# Nanobody mutations at the interface with PilZ

The target was the bacterial pilus assembly protein PilZ.

Target sequence: MLQTLLSSLRVDASNDRQETKRRYPRRYVDRCVAVVHGRTFPVENWSLGGLLLQADDRLFGNEQDLGITIKFKLRNNILDINHSATVVRKSNGKVALRLEPLSQTTGHQFQQVIDDSVAEEFAVSQA

Starting nanobody, numbered sequentially along the chain: DVQLQASGGGSVQAGGSLRLSCVASQNISSIMAMGWYRQVPGSQRERVALILGDFISYAGSVEGRFTISRDNAKNSIYLQMNNLKPEDSAVYYCRAFLGRNYWGQGTQVTVSS

Co-folded model of the target and the binder:
Amino acid sequence: MLQTLLSSLRVDASNDRQETKRRYPRRYVDRCVAVVHGRTFPVENWSLGGLLLQADDRLFGNEQDLGITIKFKLRNNILDINHSATVVRKSNGKVALRLEPLSQTTGHQFQQVIDDSVAEEFAVSQA
Amino acid sequence: DVQLQASGGGSVQAGGSLRLSCVASQNISSIMAMGWYRQVPGSQRERVALILGDFISYAGSVEGRFTISRDNAKNSIYLQMNNLKPEDSAVYYCRAFLGRNYWGQGTQVTVSS
């Protein structure tokens, strides 16, 4: 189930589809899901400040504090990042979460996601 | 696109200090991550120091000796390198991540015994 969702959200790095005309890393958006209270939600986009989930907004309350697991499919593994977030907006089947400041542990884990992006970019650009 | 200009490399005796600077062509307060990487001949670039929001990380080999810092007003990051060792000799690159990776040109650091 989770692997199927991660696979369906993945953007092939060598793909020249319509999405490659965009100049920001859709790969990160397409490579992660959020698990909240045992339910898995697609992540539309992410930053260190927050996530935008595709979710039934009736499942969440404004200003609700949540424990979340963000699952990233990296080149060689799946990385689970457990963190705290707050619902800051919900509308039209989307829920915006604000992430709490990174701990040393989650900071190191996000560093691994970013390092994996560098490694993937290097491999793709290999001449 | 972000252009990065690295400077501050040079030659120094073991135990000495150098300070690297990296100036970005745009406001760095909106950049997700910035950092320093280094490369010796025959090896891949390795991460030396990273600023990721308020999180700062160092490679184990430089922890306690190097300090990365950020000055948003000057659109710059810095790497203060103290107690330099010959194994710190490398070309140092600054990096910015804003949707994709941007790299500065390298600056050579040479530490002699």
């Amino acid at each position: 189930m989770l692997q199927t969702l991660l696979s369906s959200l993945r953007v092939d790095a060598s793909n020249d589809r319509q999405e490659t005309k965009r100049r920001y890393p859709r790969r990160y958006v397409d490579r992660c899901v959020a698990v909240v209270h045992g339910r898995t939600f697609p992540v539309e986009n992410w930053s260190l400040g927050g996530l935008l989930l595709q979710a039934d907004d009736r499942l969440f309350g404004n200003e609700q504090d949540l424990g979340i697991t963000i699952k990233f499919k990296l080149r060689n593994n799946i990385l689970d990042i457990n963190h705290s977030a707050t619902v800051v907006r919900k509308s039209n089947g989307k829920v915006a979460l604000r992430l709490e400041p990174l701990s040393q542990t989650t900071g190191h884990q996000f560093q691994q996601v970013i390092d994996d992006s560098v490694a993937e970019e290097f491999a793709v650009s290999q001449a | 696109d972000v252009q990065l200009q690295a400077s501050g490399g040079g030659s120094v005796q073991a135990g000495g200090s150098l300070r690297l600077s990296c100036v970005a062509s745009q406001n760095i307060s909106s950049i997700m991550a910035m950092g320093w990487y280094r490369q010796v001949p025959g090896s891949q670039r390795e991460r030396v120091a990273l600023i990721l929001g308020d999180f700062i990380s160092y490679a184990g080999s430089v922890e306690g000796r190097f300090t990365i810092s950020r000055d948003n007003a000057k659109n710059s990051i810095y790497l203060q390198m103290n107690n330099l060792k010959p194994e710190d000799s490398a070309v140092y690159y600054c990096r910015a991540f804003l949707g994709r990776n941007y790299w500065g040109q390298g600056t050579q650091v040479t530490v002699s015994s």

The structures and binding effects described here came from computational prediction, so they are plausible estimates and were never measured.

## CDR2 and CDR3 along the target helix

The mutation F55T, in CDR2, was predicted to impair binding severely. In the starting design, the phenylalanine ring lay against Q104, G107 and H108 of the target helix. With threonine, the nanobody could not be placed reliably, so no new contacts could be assigned. Because glycine has no side chain, target G107 leaves a flat patch that a ring can cover, and a short, branched threonine probably could not do so. The starting design remained the baseline.

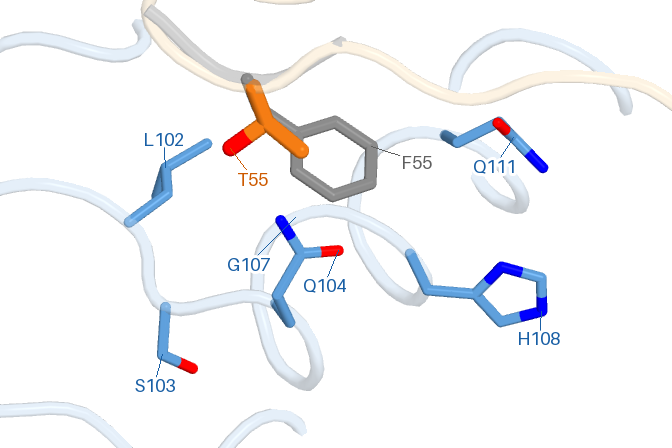
F55T laid onto the earlier design's pose near target Q104, G107 and H108, with the old side chain in gray, the new one in orange and target residues in blue. The close-ups each come from a single predicted structure, whose polar contacts are dashed; the text follows the consensus of the predictions, so the two can differ.

With R95F, at the base of CDR3, the modelled interface improved greatly. The arginine had rested against target V118, whereas phenylalanine engaged both I114 and V118. Covering these aliphatic residues with a nonpolar group presumably cost less than partly burying a charge. Binder N101 also gained packing and a hydrogen bond to the backbone of target S117, while binder L52 lost contact with target L48. This variant became the baseline.

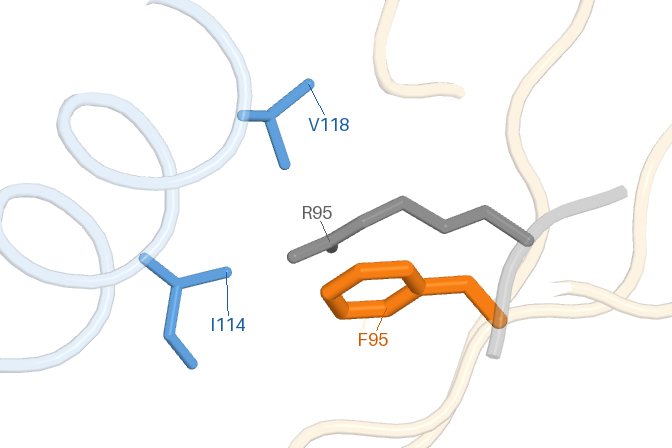
R95F beside target I114 and V118.

## CDR3 between the target loop and helix

G99E was expected to give a stronger binder. Glycine had only grazed target R26 and Y28, and glutamate made similarly light contact with P25, R26, R27 and V29. Binder M32 shifted from target W46 toward Y24 and R27, and binder Y37 hydrogen-bonded to target D115. Binder F97 lost target Y28, and binder N101 lost its bond to the target S117 backbone. No salt bridge from E99 appeared, so the benefit may have come from replacing a flexible glycine and settling CDR3 against the target loop. The mutation was carried forward alongside R95F.

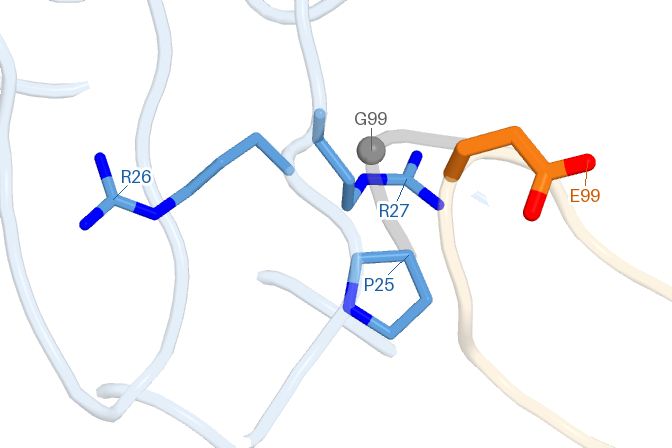
G99E near target P25, R26 and R27.

Predicted binding was essentially unchanged by F95L. Leucine met target I114 and V118 more loosely than phenylalanine had, while binder Q44 picked up target A119 and binder L98 picked up target P25. That both residues outperformed arginine suggested that nonpolar character mattered more here than aromaticity. The baseline kept F95.

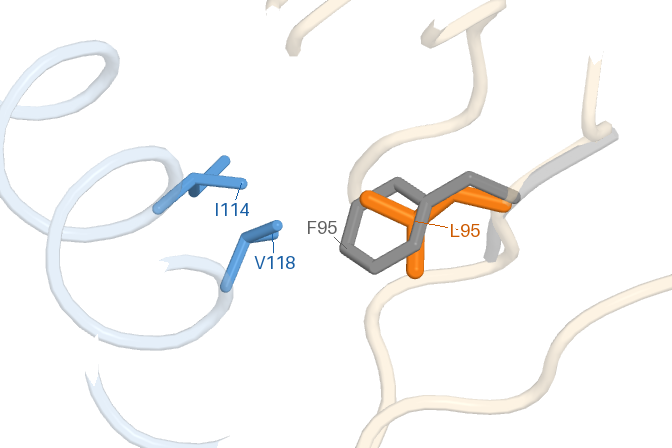
F95L beside target I114 and V118.

The charge reversal E99K left the modelled interface about as good as before. Lysine lay against target P25 in place of the glutamate's light contacts, and binder L52 lost target G107. Had attraction to the nearby target arginines been important, a positive charge should have been costly. Its tolerance argued against that explanation, and E99 was retained.

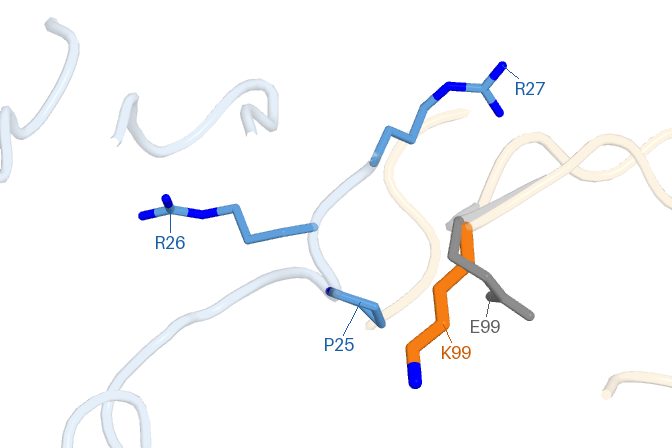
E99K near target P25, R26 and R27.

## CDR1 beside the target strand

A33K was expected to yield a much weaker binder. The small alanine had just reached target I114, whereas lysine pressed against target S47 and L48. Its neighbor in the binder, M32, lost contact with target Y24, R27 and S47. The long, charged side chain probably crowded a largely nonpolar site and displaced the methionine, so that new contacts came at the expense of established ones. The variant was discarded.

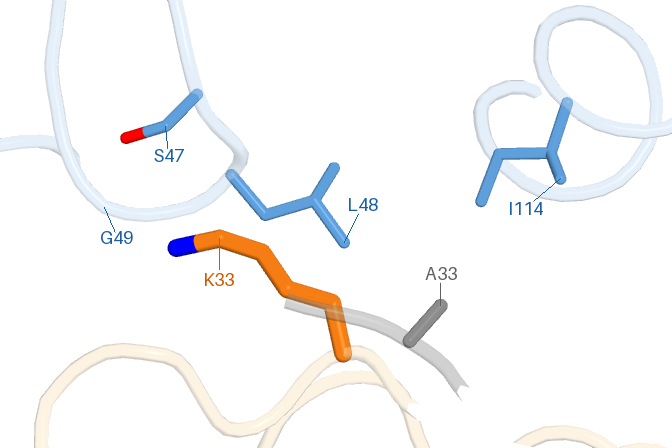
A33K among target S47, L48, G49 and I114.

## The polar end of CDR3

N101Q had no appreciable effect on predicted binding. Asparagine had hydrogen-bonded to target R27, S117 and E121. The longer glutamine retained the latter partners, added the S117 backbone and packed against V118, but no longer bonded to R27. Among other shifts, the backbone of binder E99 bonded to target R27, and binder W103 lost its bond to target E121. Either amide apparently suited this polar surface, with gains offsetting losses, and N101 stayed.

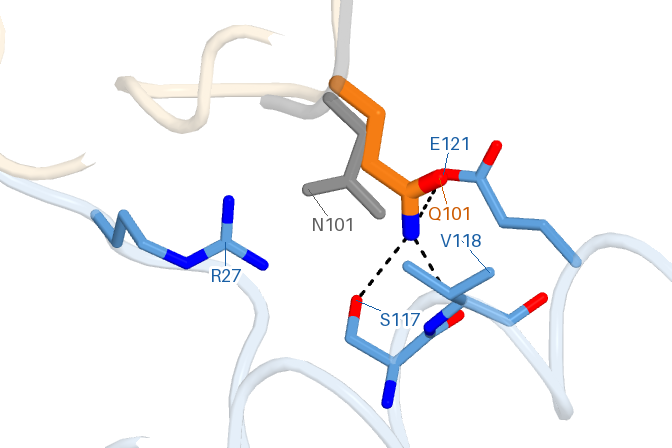
N101Q with target R27, S117, V118 and E121.

The modelled interface was likewise indifferent to R100K. Both arginine and lysine only brushed target R27. Exchanging one long, positive side chain for another at such a peripheral position altered little, and the baseline was unchanged.

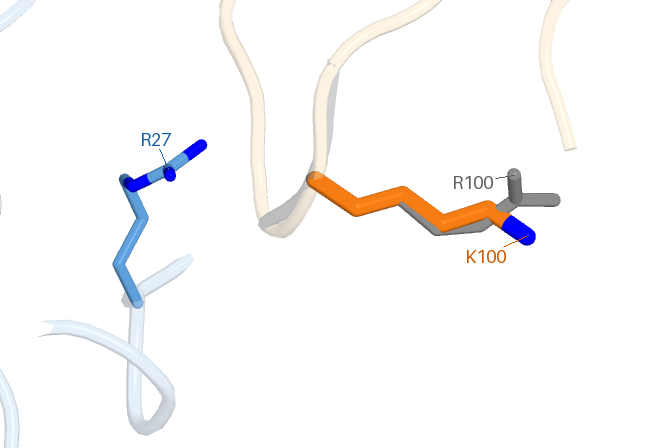
R100K next to target R27.

## The margins of CDR1 and CDR2

S30G, in CDR1, was predicted to bind about as well as the baseline. Serine and glycine each skimmed target R23, Y24 and P25, which suggested that the serine hydroxyl contributed little. The mutation was not adopted.

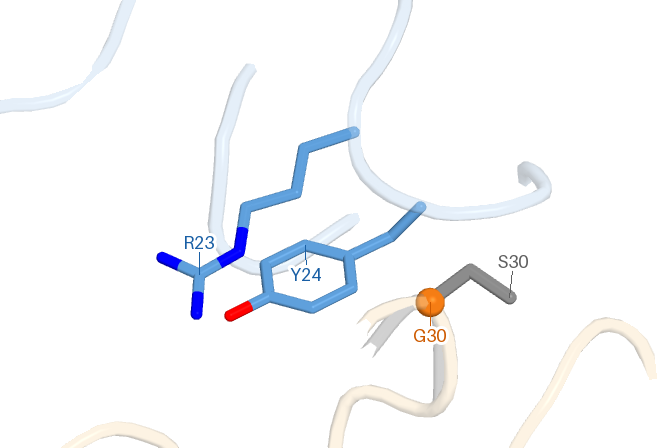
S30G near target R23 and Y24.

For F55H, the predicted binding also held steady. Histidine stayed against target G107 but gave up the phenylalanine's packing on Q104 and H108. Binder L52 lost target G107, while binder Q44 and L98 gained target A119 and P25, respectively. Set against the threonine result, this implied that a flat ring over G107 was the important feature, and that the ring could be fairly polar. F55 remained in the baseline.

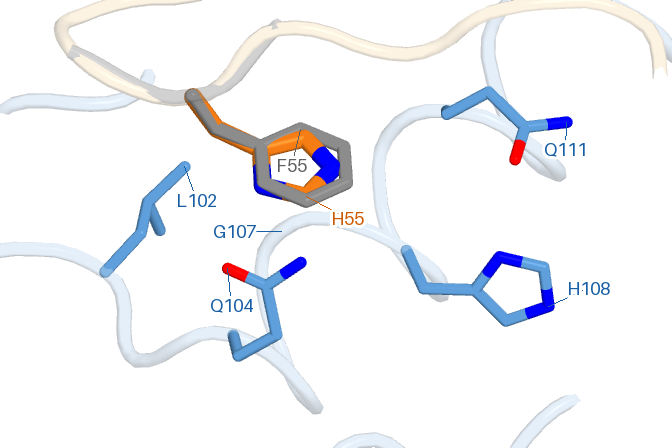
F55H near target Q104, G107 and H108.

S30L neither improved nor impaired predicted binding. Despite its bulk, leucine made the same glancing contacts with target R23, Y24 and P25 as serine, although binder M32 regained target W46. With glycine also tolerated, position 30 appeared to lie outside the closely fitted part of the interface. Serine was kept.

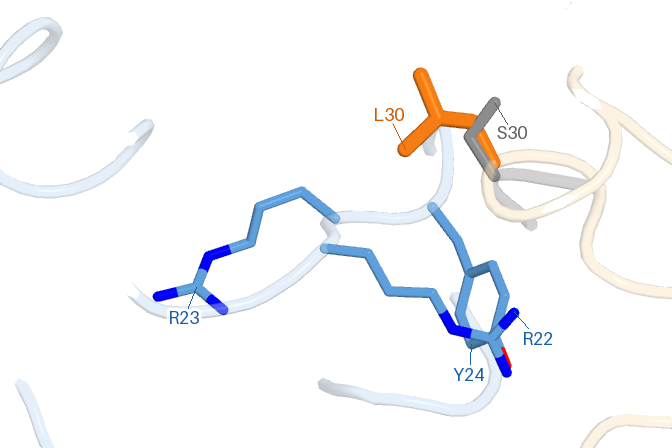
S30L near target R22, R23 and Y24.

## CDR3 and CDR1 against the target loop

E99I was expected to be neither a stronger nor a weaker binder. Isoleucine lightly touched target P25, R26, R27 and V29, just as glutamate had. Binder L98 gained target P25, and binder L52 lost target G107. Acidic, basic and nonpolar residues had now performed alike, consistent with the earlier gain arising from the removal of glycine. The baseline retained E99.

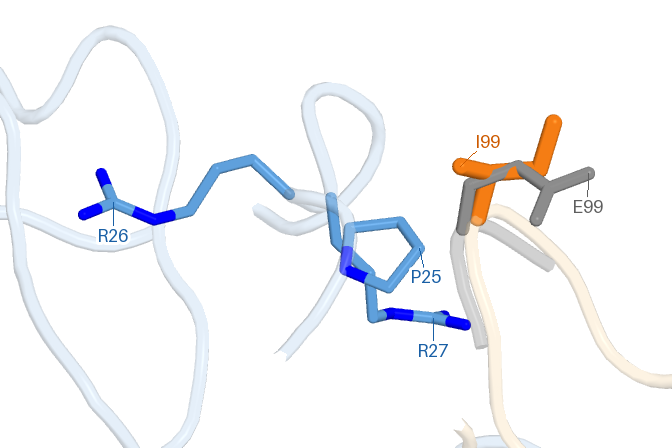
E99I near target P25, R26 and R27.

L98S was predicted to improve binding. Both residues hydrogen-bonded to target R27 through their own backbone, and the only other change was that binder L52 lost target F110. The contacts therefore did not explain the gain. One possibility was that a small, polar side chain suited this loop position better than a leucine with little to pack against. L98S joined R95F and G99E in the baseline.

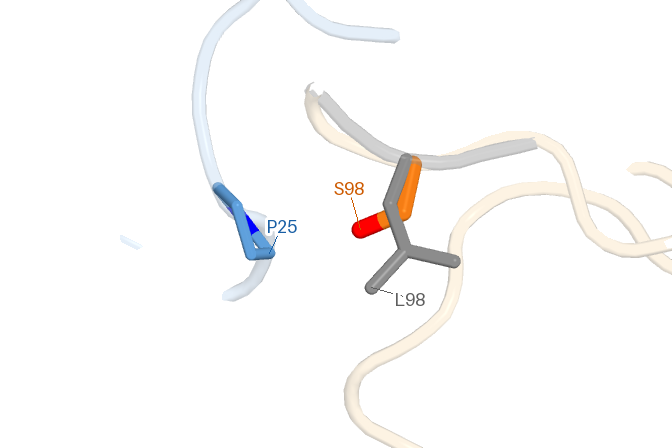
L98S beside target P25.

On this new baseline, E99Q made no real difference to the modelled interface. Glutamine settled against target P25, where glutamate had only skirted P25, R26 and R27. Removing the charge while preserving the shape again indicated that charge was unimportant here, and the mutation was not carried forward.

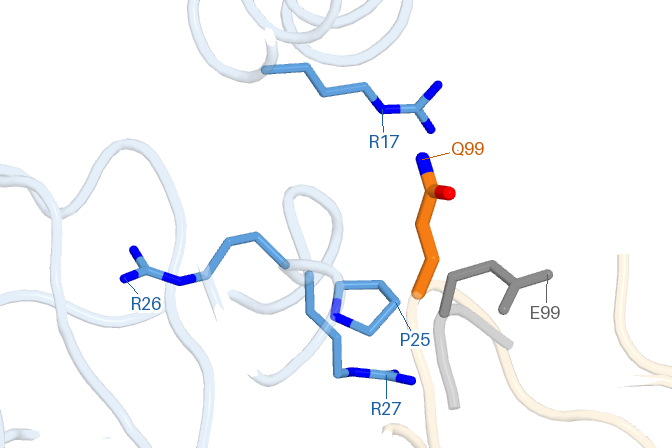
E99Q near target R17, P25, R26 and R27.

Predicted binding stayed level with S98T. Threonine preserved the serine's backbone hydrogen bond to target R27, and binder L52 gained packing on target F110 and I114 without evident benefit. Either small hydroxyl-bearing residue seemed adequate, and S98 was retained.

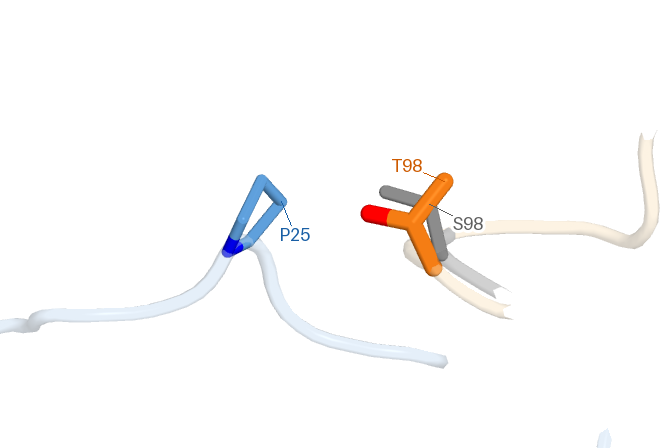
S98T beside target P25.

With M32W, in CDR1, the modelled interface deteriorated. Methionine had fitted among target Y24, R27, S47 and L48. Tryptophan kept most of these partners but exchanged R27 for W46, while binder L52 shifted from target G107 toward F110 and I114. The rigid indole probably adapted less well than flexible methionine to the space between the target loop and strand. The variant was set aside.

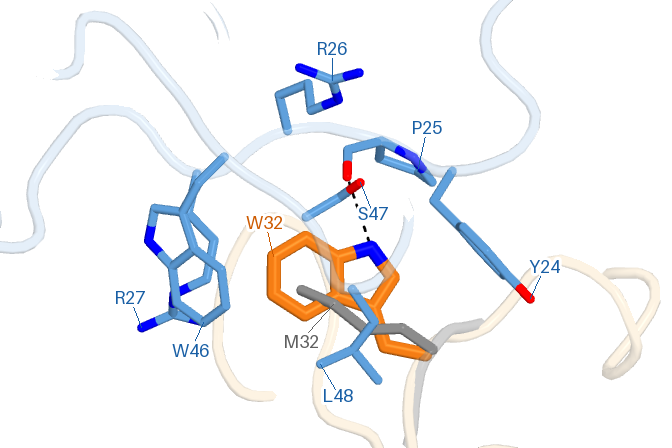
M32W among target Y24, R27, W46, S47 and L48.

## The interface as a whole

The best design carried R95F + L98S + G99E. It had a confidently modelled interface and was expected to be a much stronger binder than the starting nanobody.

Final sequence: DVQLQASGGGSVQAGGSLRLSCVASQNISSIMAMGWYRQVPGSQRERVALILGDFISYAGSVEGRFTISRDNAKNSIYLQMNNLKPEDSAVYYCFAFSERNYWGQGTQVTVSS

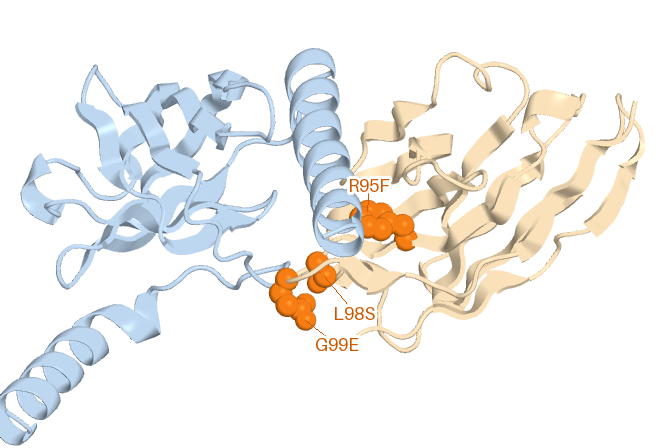
The whole final complex, with the target in pale blue, the binder in pale orange and the side chains that differ from the start as orange spheres.

Along the target helix, the predictions favored a nonpolar residue at binder position 95, phenylalanine or leucine, facing target I114 and V118. They also favored a ring at position 55, phenylalanine or histidine, over target G107. An amide at position 101 suited target S117 and E121. Binder Y37 and R47 bonded to target D115, and binder L50, L52 and S57 met target Q111, although these positions were never varied.

Toward the target loop and strand, the predictions favored flexible methionine at binder position 32, small alanine at 33, and serine or threonine at 98, whose backbone bonded to target R27. Position 99 accepted every replacement for glycine that was tried, position 30 was permissive, and position 100 took either arginine or lysine. The choices to avoid, on these predictions, were above all lysine at 33, threonine at 55 and arginine at 95, followed by tryptophan at 32, leucine at 98 and glycine at 99.